Designing a Minibinder Against a PRC-Barrel Domain

The site on this PRC-barrel domain-containing protein, from the Parcubacteria group, posed a mixed chemical problem. Its loops presented hydrophobic side chains, while its neighboring strands carried charges of both signs. A binder had to cover the former without burying the latter unpaired.

Target sequence: MVINLRKLFCLPVYTESGKKLGKVFDLELDVDSHTVVRYLVRSNFLSVKYLLVQSNSIKAIKEDKIIVEDSVEKISSVETSPGMVLEE

Starting binder, a helical protein of 80 residues: SPEIEDAVTNSVTMMIFYLRMMRYTGDPSLAPEFLQRLRELRRLAAMEEDPEMKAAIEAVIRQLERAYRRVMRRIAEAAQ

Co-folded model of the target and the binder:
């Protein structure tokens, strides 16, 4: 399956056990291998934290959701300011 | 409400994406898409009854409007 960024962004992310972690709002590529290495996931537009979901933690990417390992929440949490993007 | 919050989150994510694309490319052609989402955010803010959530939506609208003006100014200046 191939997915464009407009559909990938805002895609909800769930753990295998069914916990909703948030939605995709950005991604990171390795420029040498041309592969997506991390997905950035946040709960909502107010969140001061987001998750860096490693690609190897993804179990499935479906048309309507992403499924990830249950352990991802413990490993990947990062704090940021929601306004950082808007200050450039 | 959870439904309004979800719709706001989707629109904010897409609006930031549009701003980044226009800033990077120097091409303002996504401006109508951005402005359509801005109108949607204003409507959602008007519908939201919780004062804290309403204020949060209005604050992010102001941030996005400022960023939009900066991006459009940079594009216009580069075209001179």
């Amino acid at each position: 399956m191939v997915i464009n960024l407009r559909k990938l962004f805002c895609l909800p992310v769930y753990t295998e056990s069914g916990k909703k972690l948030g939605k995709v709002f950005d991604l990171e590529l390795d420029v040498d291998s041309h592969t997506v290495v991390r997905y950035l996931v946040r709960s909502n537009f107010l969140s001061v934290k987001y998750l860096l979901v490693q690609s190897n933690s993804i179990k499935a990417i479906k048309e309507d959701k992403i499924i990830v390992e249950d352990s991802v929440e413990k490993i990947s949490s990062v704090e940021t300011s929601p306004g950082m993007v808007l200050e450039e | 409400s959870p439904e309004i919050e979800d719709a706001v989150t989707n629109s904010v994510t897409m609006m930031i994406f549009y701003l980044r694309m226009m800033r990077y490319t120097g091409d303002p052609s996504l401006a109508p898409e951005f402005l359509q989402r801005l109108r949607e955010l204003r409507r959602l803010a008007a519908m939201e009854e919780d004062p804290e959530m309403k204020a949060a939506i209005e604050a992010v609208i102001r941030q996005l409007e400022r960023a939009y003006r900066r991006v459009m100014r940079r594009i216009a200046e580069a075209a001179q």

All structures and binding changes described here came from computational prediction, not from measurement. Initially, the binder's first helix lay across target Phe9, Cys10, Phe25 and Phe45 and formed salt bridges to Lys23 and Asp26. Its third helix reached target Phe45, Leu46 and Leu86. Each mutant was built on the best design so far, the current lead, and compared with it.

1. Together, L19F, M53L and A56L were predicted to hurt binding. Binder Leu19 had rested against target Leu86, and Met53 and Ala56 against Phe45 and Leu46. The mutant could not be placed reliably on the target. Crowding was plausible, but no single edit could be blamed.

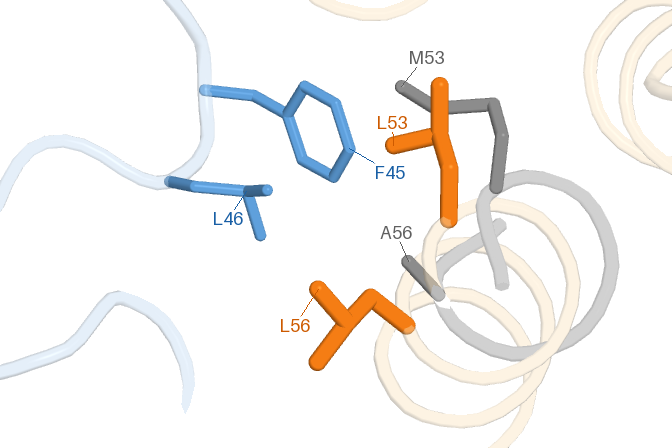
A56L and M53L near target Phe45 and Leu46, with old side chains in gray, new ones in orange and target residues in blue. Only one of the repeated predictions is pictured each time, with dashes for its possible hydrogen bonds; the text goes by what most predictions agree on, which may be fewer bonds.

2. Applied to the current lead, R20W disfavored binding in the model. Arg20, in the first helix, had paired with target Asp26 and lain against Val85. Tryptophan cannot form that salt bridge, which may explain why the mutant's position became uncertain.

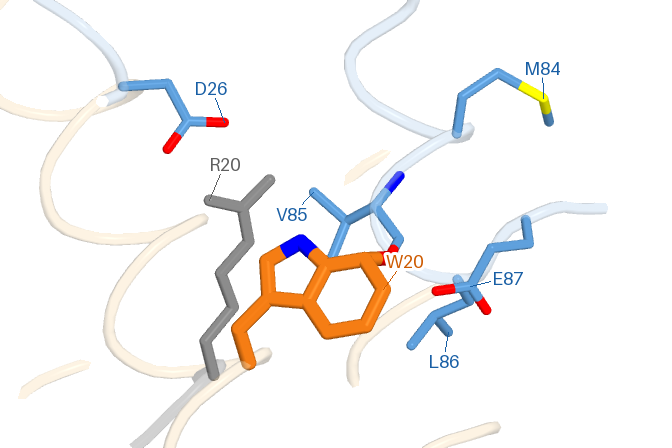
R20W with target Asp26 and the stretch from Met84 to Glu87.

3. The combination of A56V, Q63S and R70Y was predicted to be highly detrimental. In the third helix, Ala56 had touched target Phe45 and Leu46, Gln63 had lacked a steady partner, and Arg70 had hydrogen-bonded to the backbone of Leu86. No dependable complex emerged, and the three effects could not be separated.

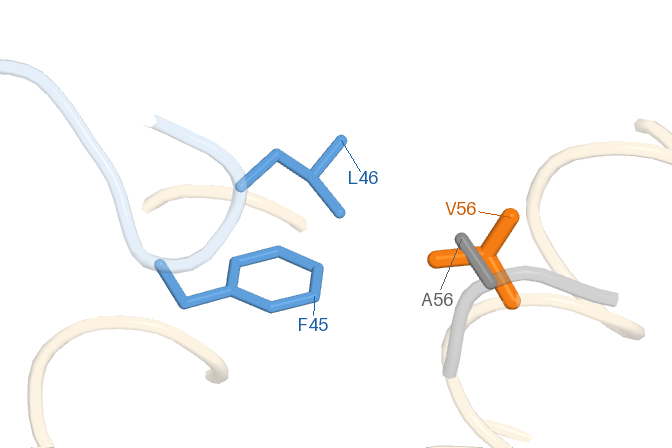
A56V beside target Phe45 and Leu46.

4. D6W shifted predicted binding sharply for the worse. Binder Asp6 had formed a salt bridge with target Lys23, and the mutant found no convincing fit. A bulky, neutral ring probably left the lysine without its countercharge.

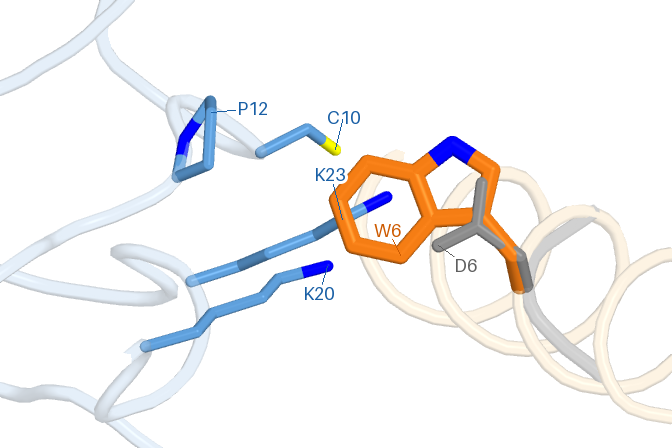
D6W overlaid on the earlier pose, with target Cys10, Pro12, Lys20 and Lys23.

5. A59R seemed inconsequential for predicted binding and was not kept. Neither alanine nor arginine at this third-helix position held a contact with the target, so the added charge apparently had nothing to act on.

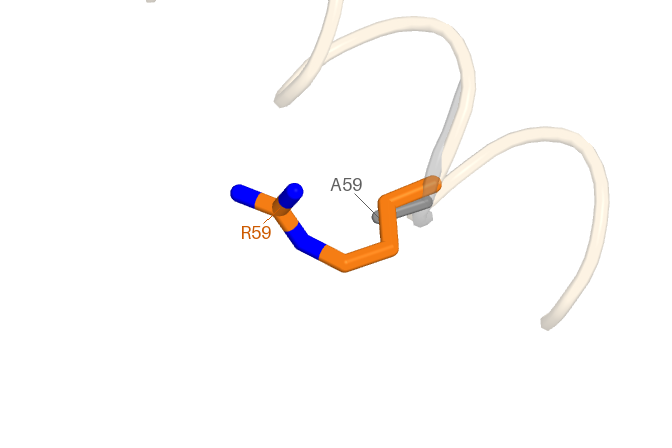
A59R, with no target residue near enough to draw.

6. In the model, D6W, M53F and R74H together hurt binding badly. Binder Asp6 had paired with target Lys23, Met53 had leaned on Phe45 and Leu46, and Arg74 had only grazed Glu88. The mutant's placement was unreliable. D6W alone had done comparable harm, so little could be learned about its companions.

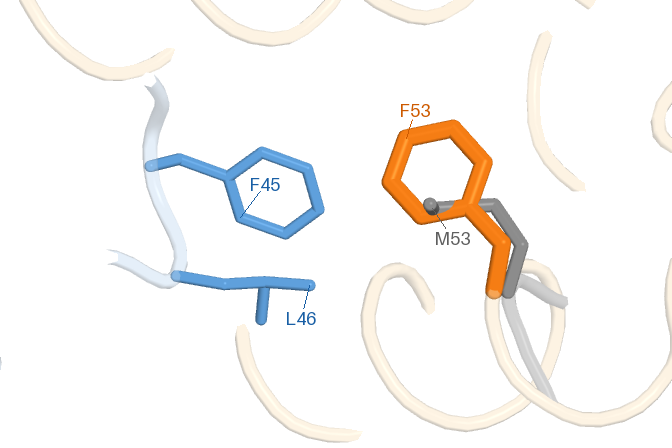
M53F overlaid on the earlier pose, beside target Phe45 and Leu46.

7. D6P strongly disfavored computed binding, again leaving no trustworthy complex. Proline can distort a helix, but it also shared one defect with the very different tryptophan: neither could pair with target Lys23. The missing carboxylate was the simplest common explanation.

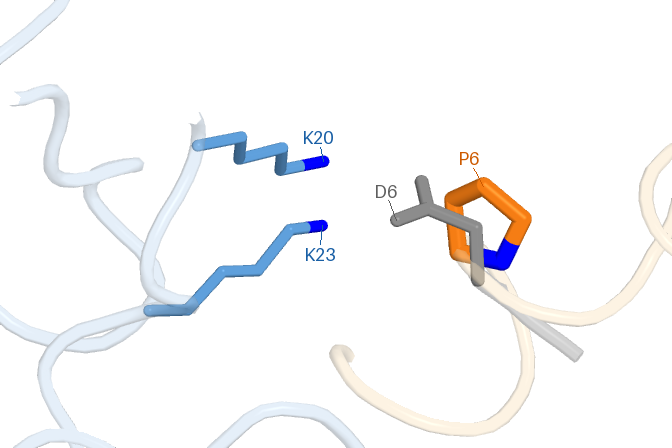
D6P overlaid on the earlier pose, near target Lys20 and Lys23.

8. Q63M was predicted to be neutral and was set aside. Like the glutamine it replaced in the third helix, methionine made no lasting contact with the target. Extra hydrophobicity evidently earned nothing without a surface to cover.

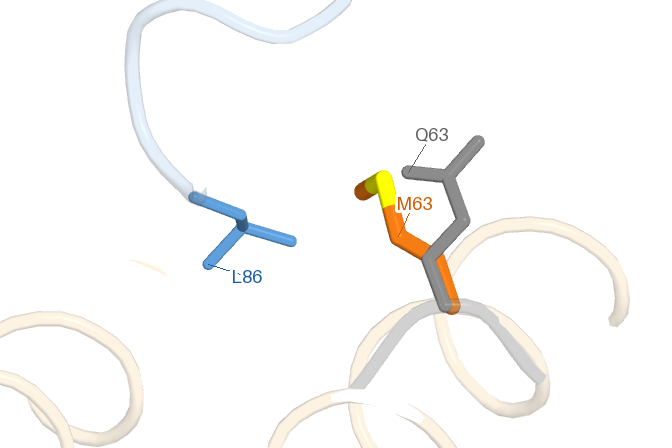
Q63M near target Leu86.

9. E5S shifted predicted binding unfavorably. Glu5, near the start of the first helix, had both hydrogen-bonded to target Asn44 and packed against it. The mutant's orientation was uncertain, and serine may simply have been too short to reach this loop.

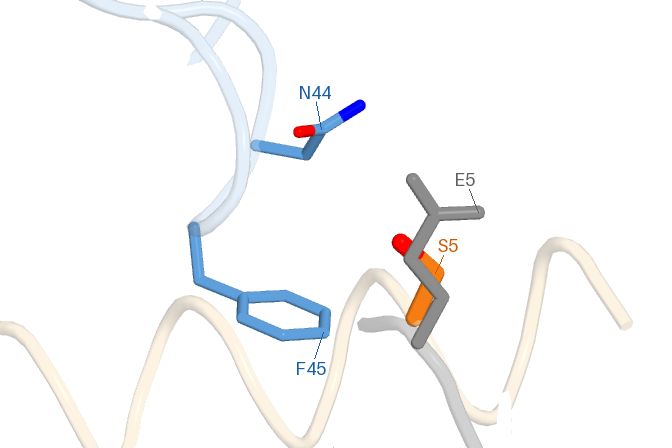
E5S beside target Asn44 and Phe45.

10. I16T appeared favorable to binding in the model, and the mutant became the current lead. Ile16, in the first helix, had only brushed target Val85 and Leu86, whereas Thr16 settled against Val85. Threonine keeps isoleucine's branching with less bulk, which perhaps let the loop approach more closely.

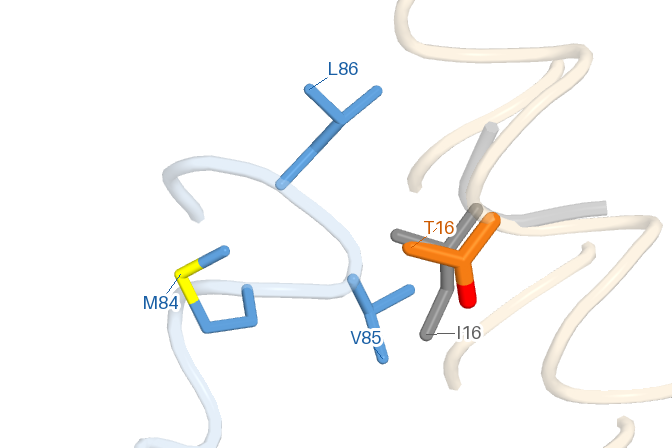
I16T with target Met84, Val85 and Leu86.

11. R66Q seemed neutral for predicted binding and was dropped. This third-helix position had no steady target partner before or after the edit, so its positive charge apparently contributed little.

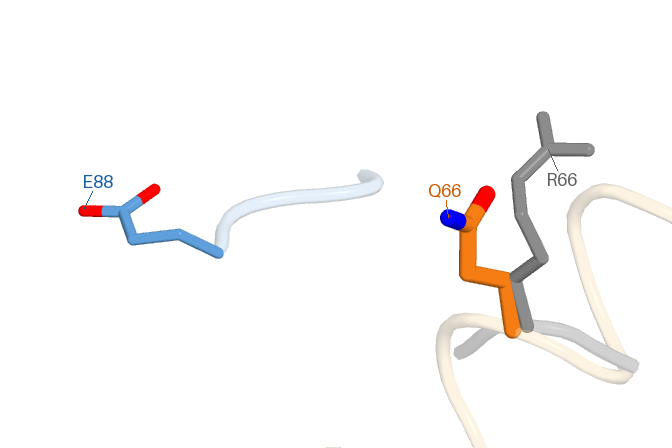
R66Q near target Glu88.

12. F17L made little difference in the model and was not retained. Phe17, in the first helix, had covered target Leu5 and Phe9, while leucine reached only Phe9. A nonpolar side chain without a ring seemed sufficient.

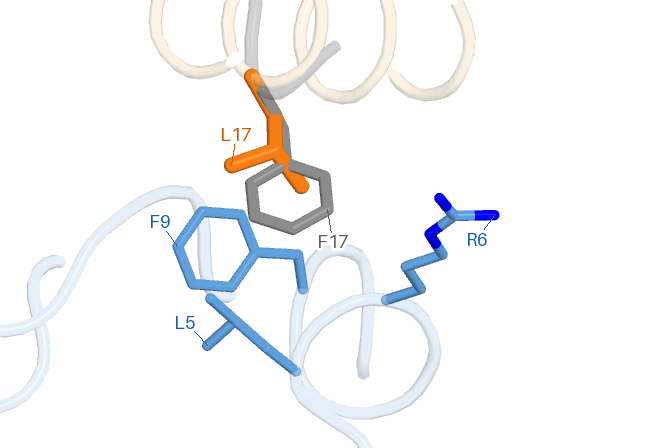
F17L with target Leu5, Arg6 and Phe9.

13. Together, E5L, V8S and V60A were predicted to be beneficial, and all three entered the current lead. Binder Leu5 gave up the hydrogen bond to target Asn44 but packed against both Asn44 and Phe45. The smaller Ser8 and Ala60 still touched Phe45, while Met53 and Ala56 lost contact with it. No edit could be credited alone, although comparison with E5S suggested that reach and packing at position 5 mattered more than the hydrogen bond.

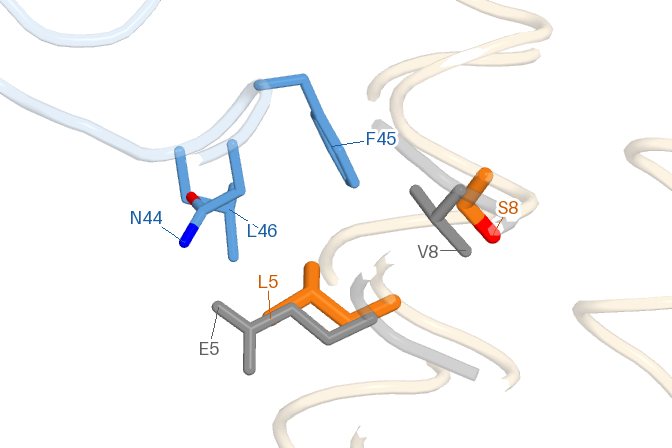
E5L and V8S with target Asn44, Phe45 and Leu46.

14. M47Q left predicted binding where it was and was discarded. This second-helix position engaged the target with neither side chain, so the increase in polarity probably went unfelt at the interface.

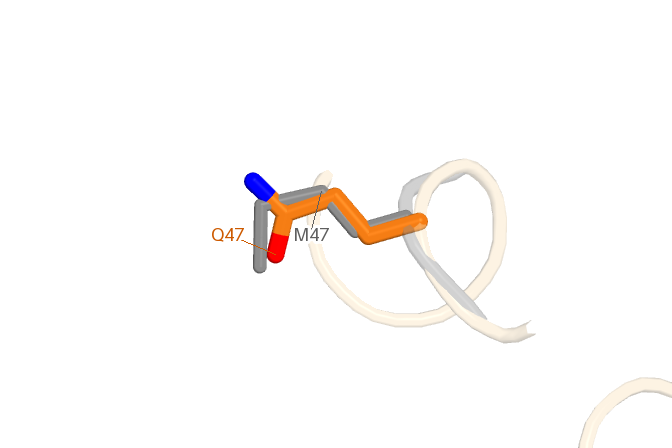
M47Q, with no target residue within drawing range.

15. A60D appeared very unfavorable in the model. Binder Ala60, like valine before it, had packed against target Phe45, but the aspartate mutant had no credible placement. Burying a carboxylate beside an aromatic ring strips away its water without supplying a partner, a likely cause of the loss.

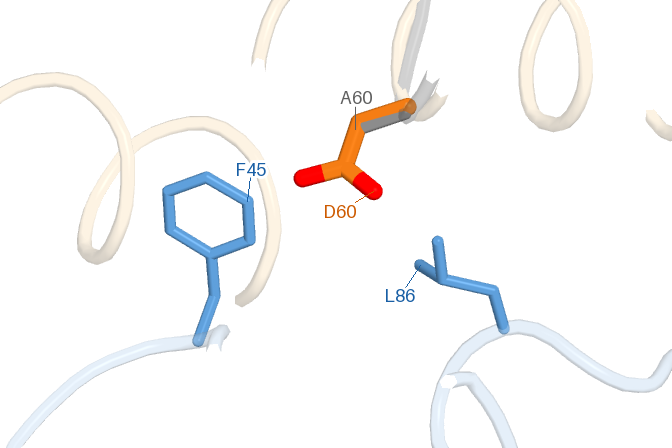
A60D overlaid on the earlier pose, with target Phe45 and Leu86.

16. L64F was predicted to help binding and was carried into the current lead. Leu64, in the third helix, had contacted target Leu86, whereas Phe64 lay against Val85. Binder Leu5 also gained target Leu46, while Met53 lost Leu46 and Ala60 lost Phe45. The broad ring may have suited the hydrophobic loop better and slightly reseated the binder.

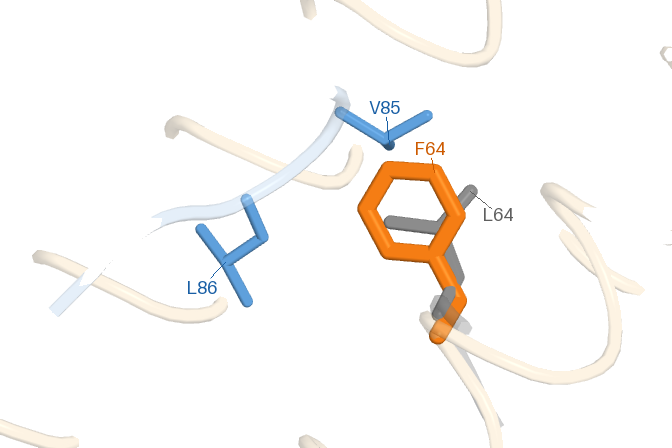
L64F beside target Val85 and Leu86.

17. N10D was computed to be neutral and was not adopted. Binder Asp10 kept asparagine's contact with target Cys10 and turned its hydrogen bond to Lys23 into a salt bridge, while Phe64 picked up target Met84. Since Asp6 already paired with that lysine, a second acid may have added little.

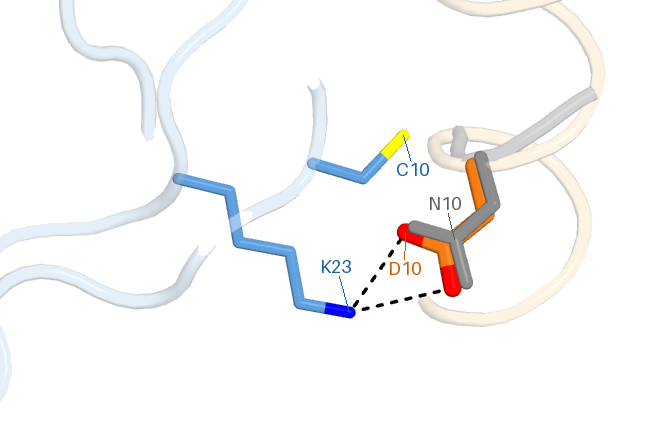
N10D with target Cys10 and Lys23.

18. L19M was predicted to be neutral, so leucine stayed. By now this first-helix residue only skimmed target Leu86, and methionine made no steady contact at all. There was presumably little to lose.

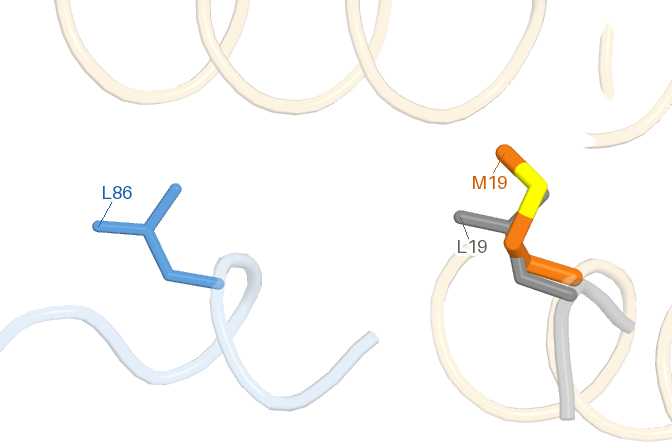
L19M near target Leu86.

19. L30Q shifted modelled binding unfavorably and was rejected. Leu30, in the second helix, had made glancing contact with target Arg6, and glutamine had no steady contact. So small a change did not explain the result, although leucine may have supported the binder's own fold.

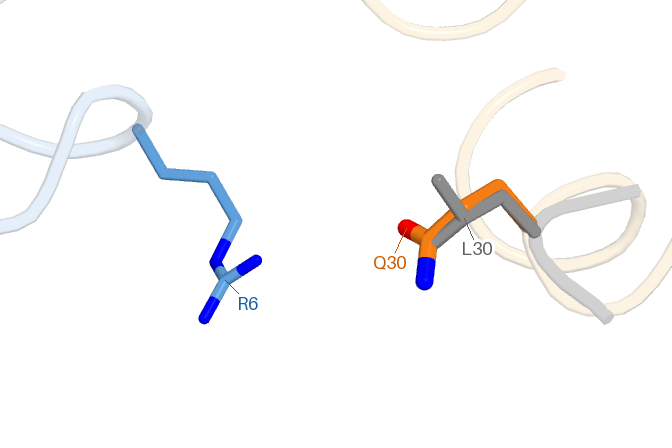
L30Q near target Arg6.

The best design overall was mutant 16, which carried E5L, V8S, I16T, V60A and L64F. Its predicted binding was far better than that of the starting design, and its interface was modelled with confidence.

Final sequence: SPEILDASTNSVTMMTFYLRMMRYTGDPSLAPEFLQRLRELRRLAAMEEDPEMKAAIEAAIRQFERAYRRVMRRIAEAAQ

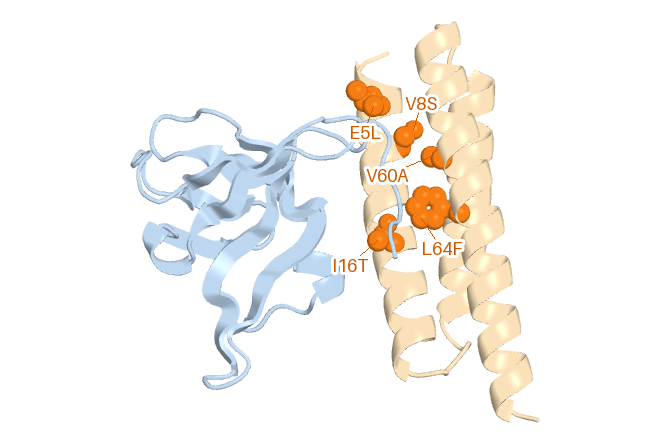
The final complex, with the target in pale blue, the binder in pale orange and side chains that differ from the start as orange spheres.

For this target, the predictions favored a first helix that combined charge pairing with close packing. Binder Asp6 opposite target Lys23 had the strongest support, followed by Arg20 opposite Asp26. Binder Arg23 and Glu33 added salt bridges to target Glu88 and Arg6, though neither was tested. Also untested were binder Thr9 and Thr13, which hydrogen-bonded to the Phe45 backbone and Arg42, and Val12 and Met14, which packed against Phe45 and against Arg6 and Cys10, respectively. Position 10 accepted either asparagine or aspartate, and position 17 either phenylalanine or leucine.

Around the target's Asn44–Leu46 loop, the predictions favored leucine at binder position 5 with small residues at 8 and 60, taken as a set, while Ala56 remained against Leu46. Toward target Val85 they favored phenylalanine at 64 and threonine at 16, although the threonine's contact did not persist in the final model. They disfavored removing the charge at 6 or 20, shortening position 5 to serine, placing an acid at 60 beside target Phe45, and replacing Leu30 with glutamine. Single edits at binder positions 47, 59, 63 and 66, which lacked steady target contacts, brought no predicted gain.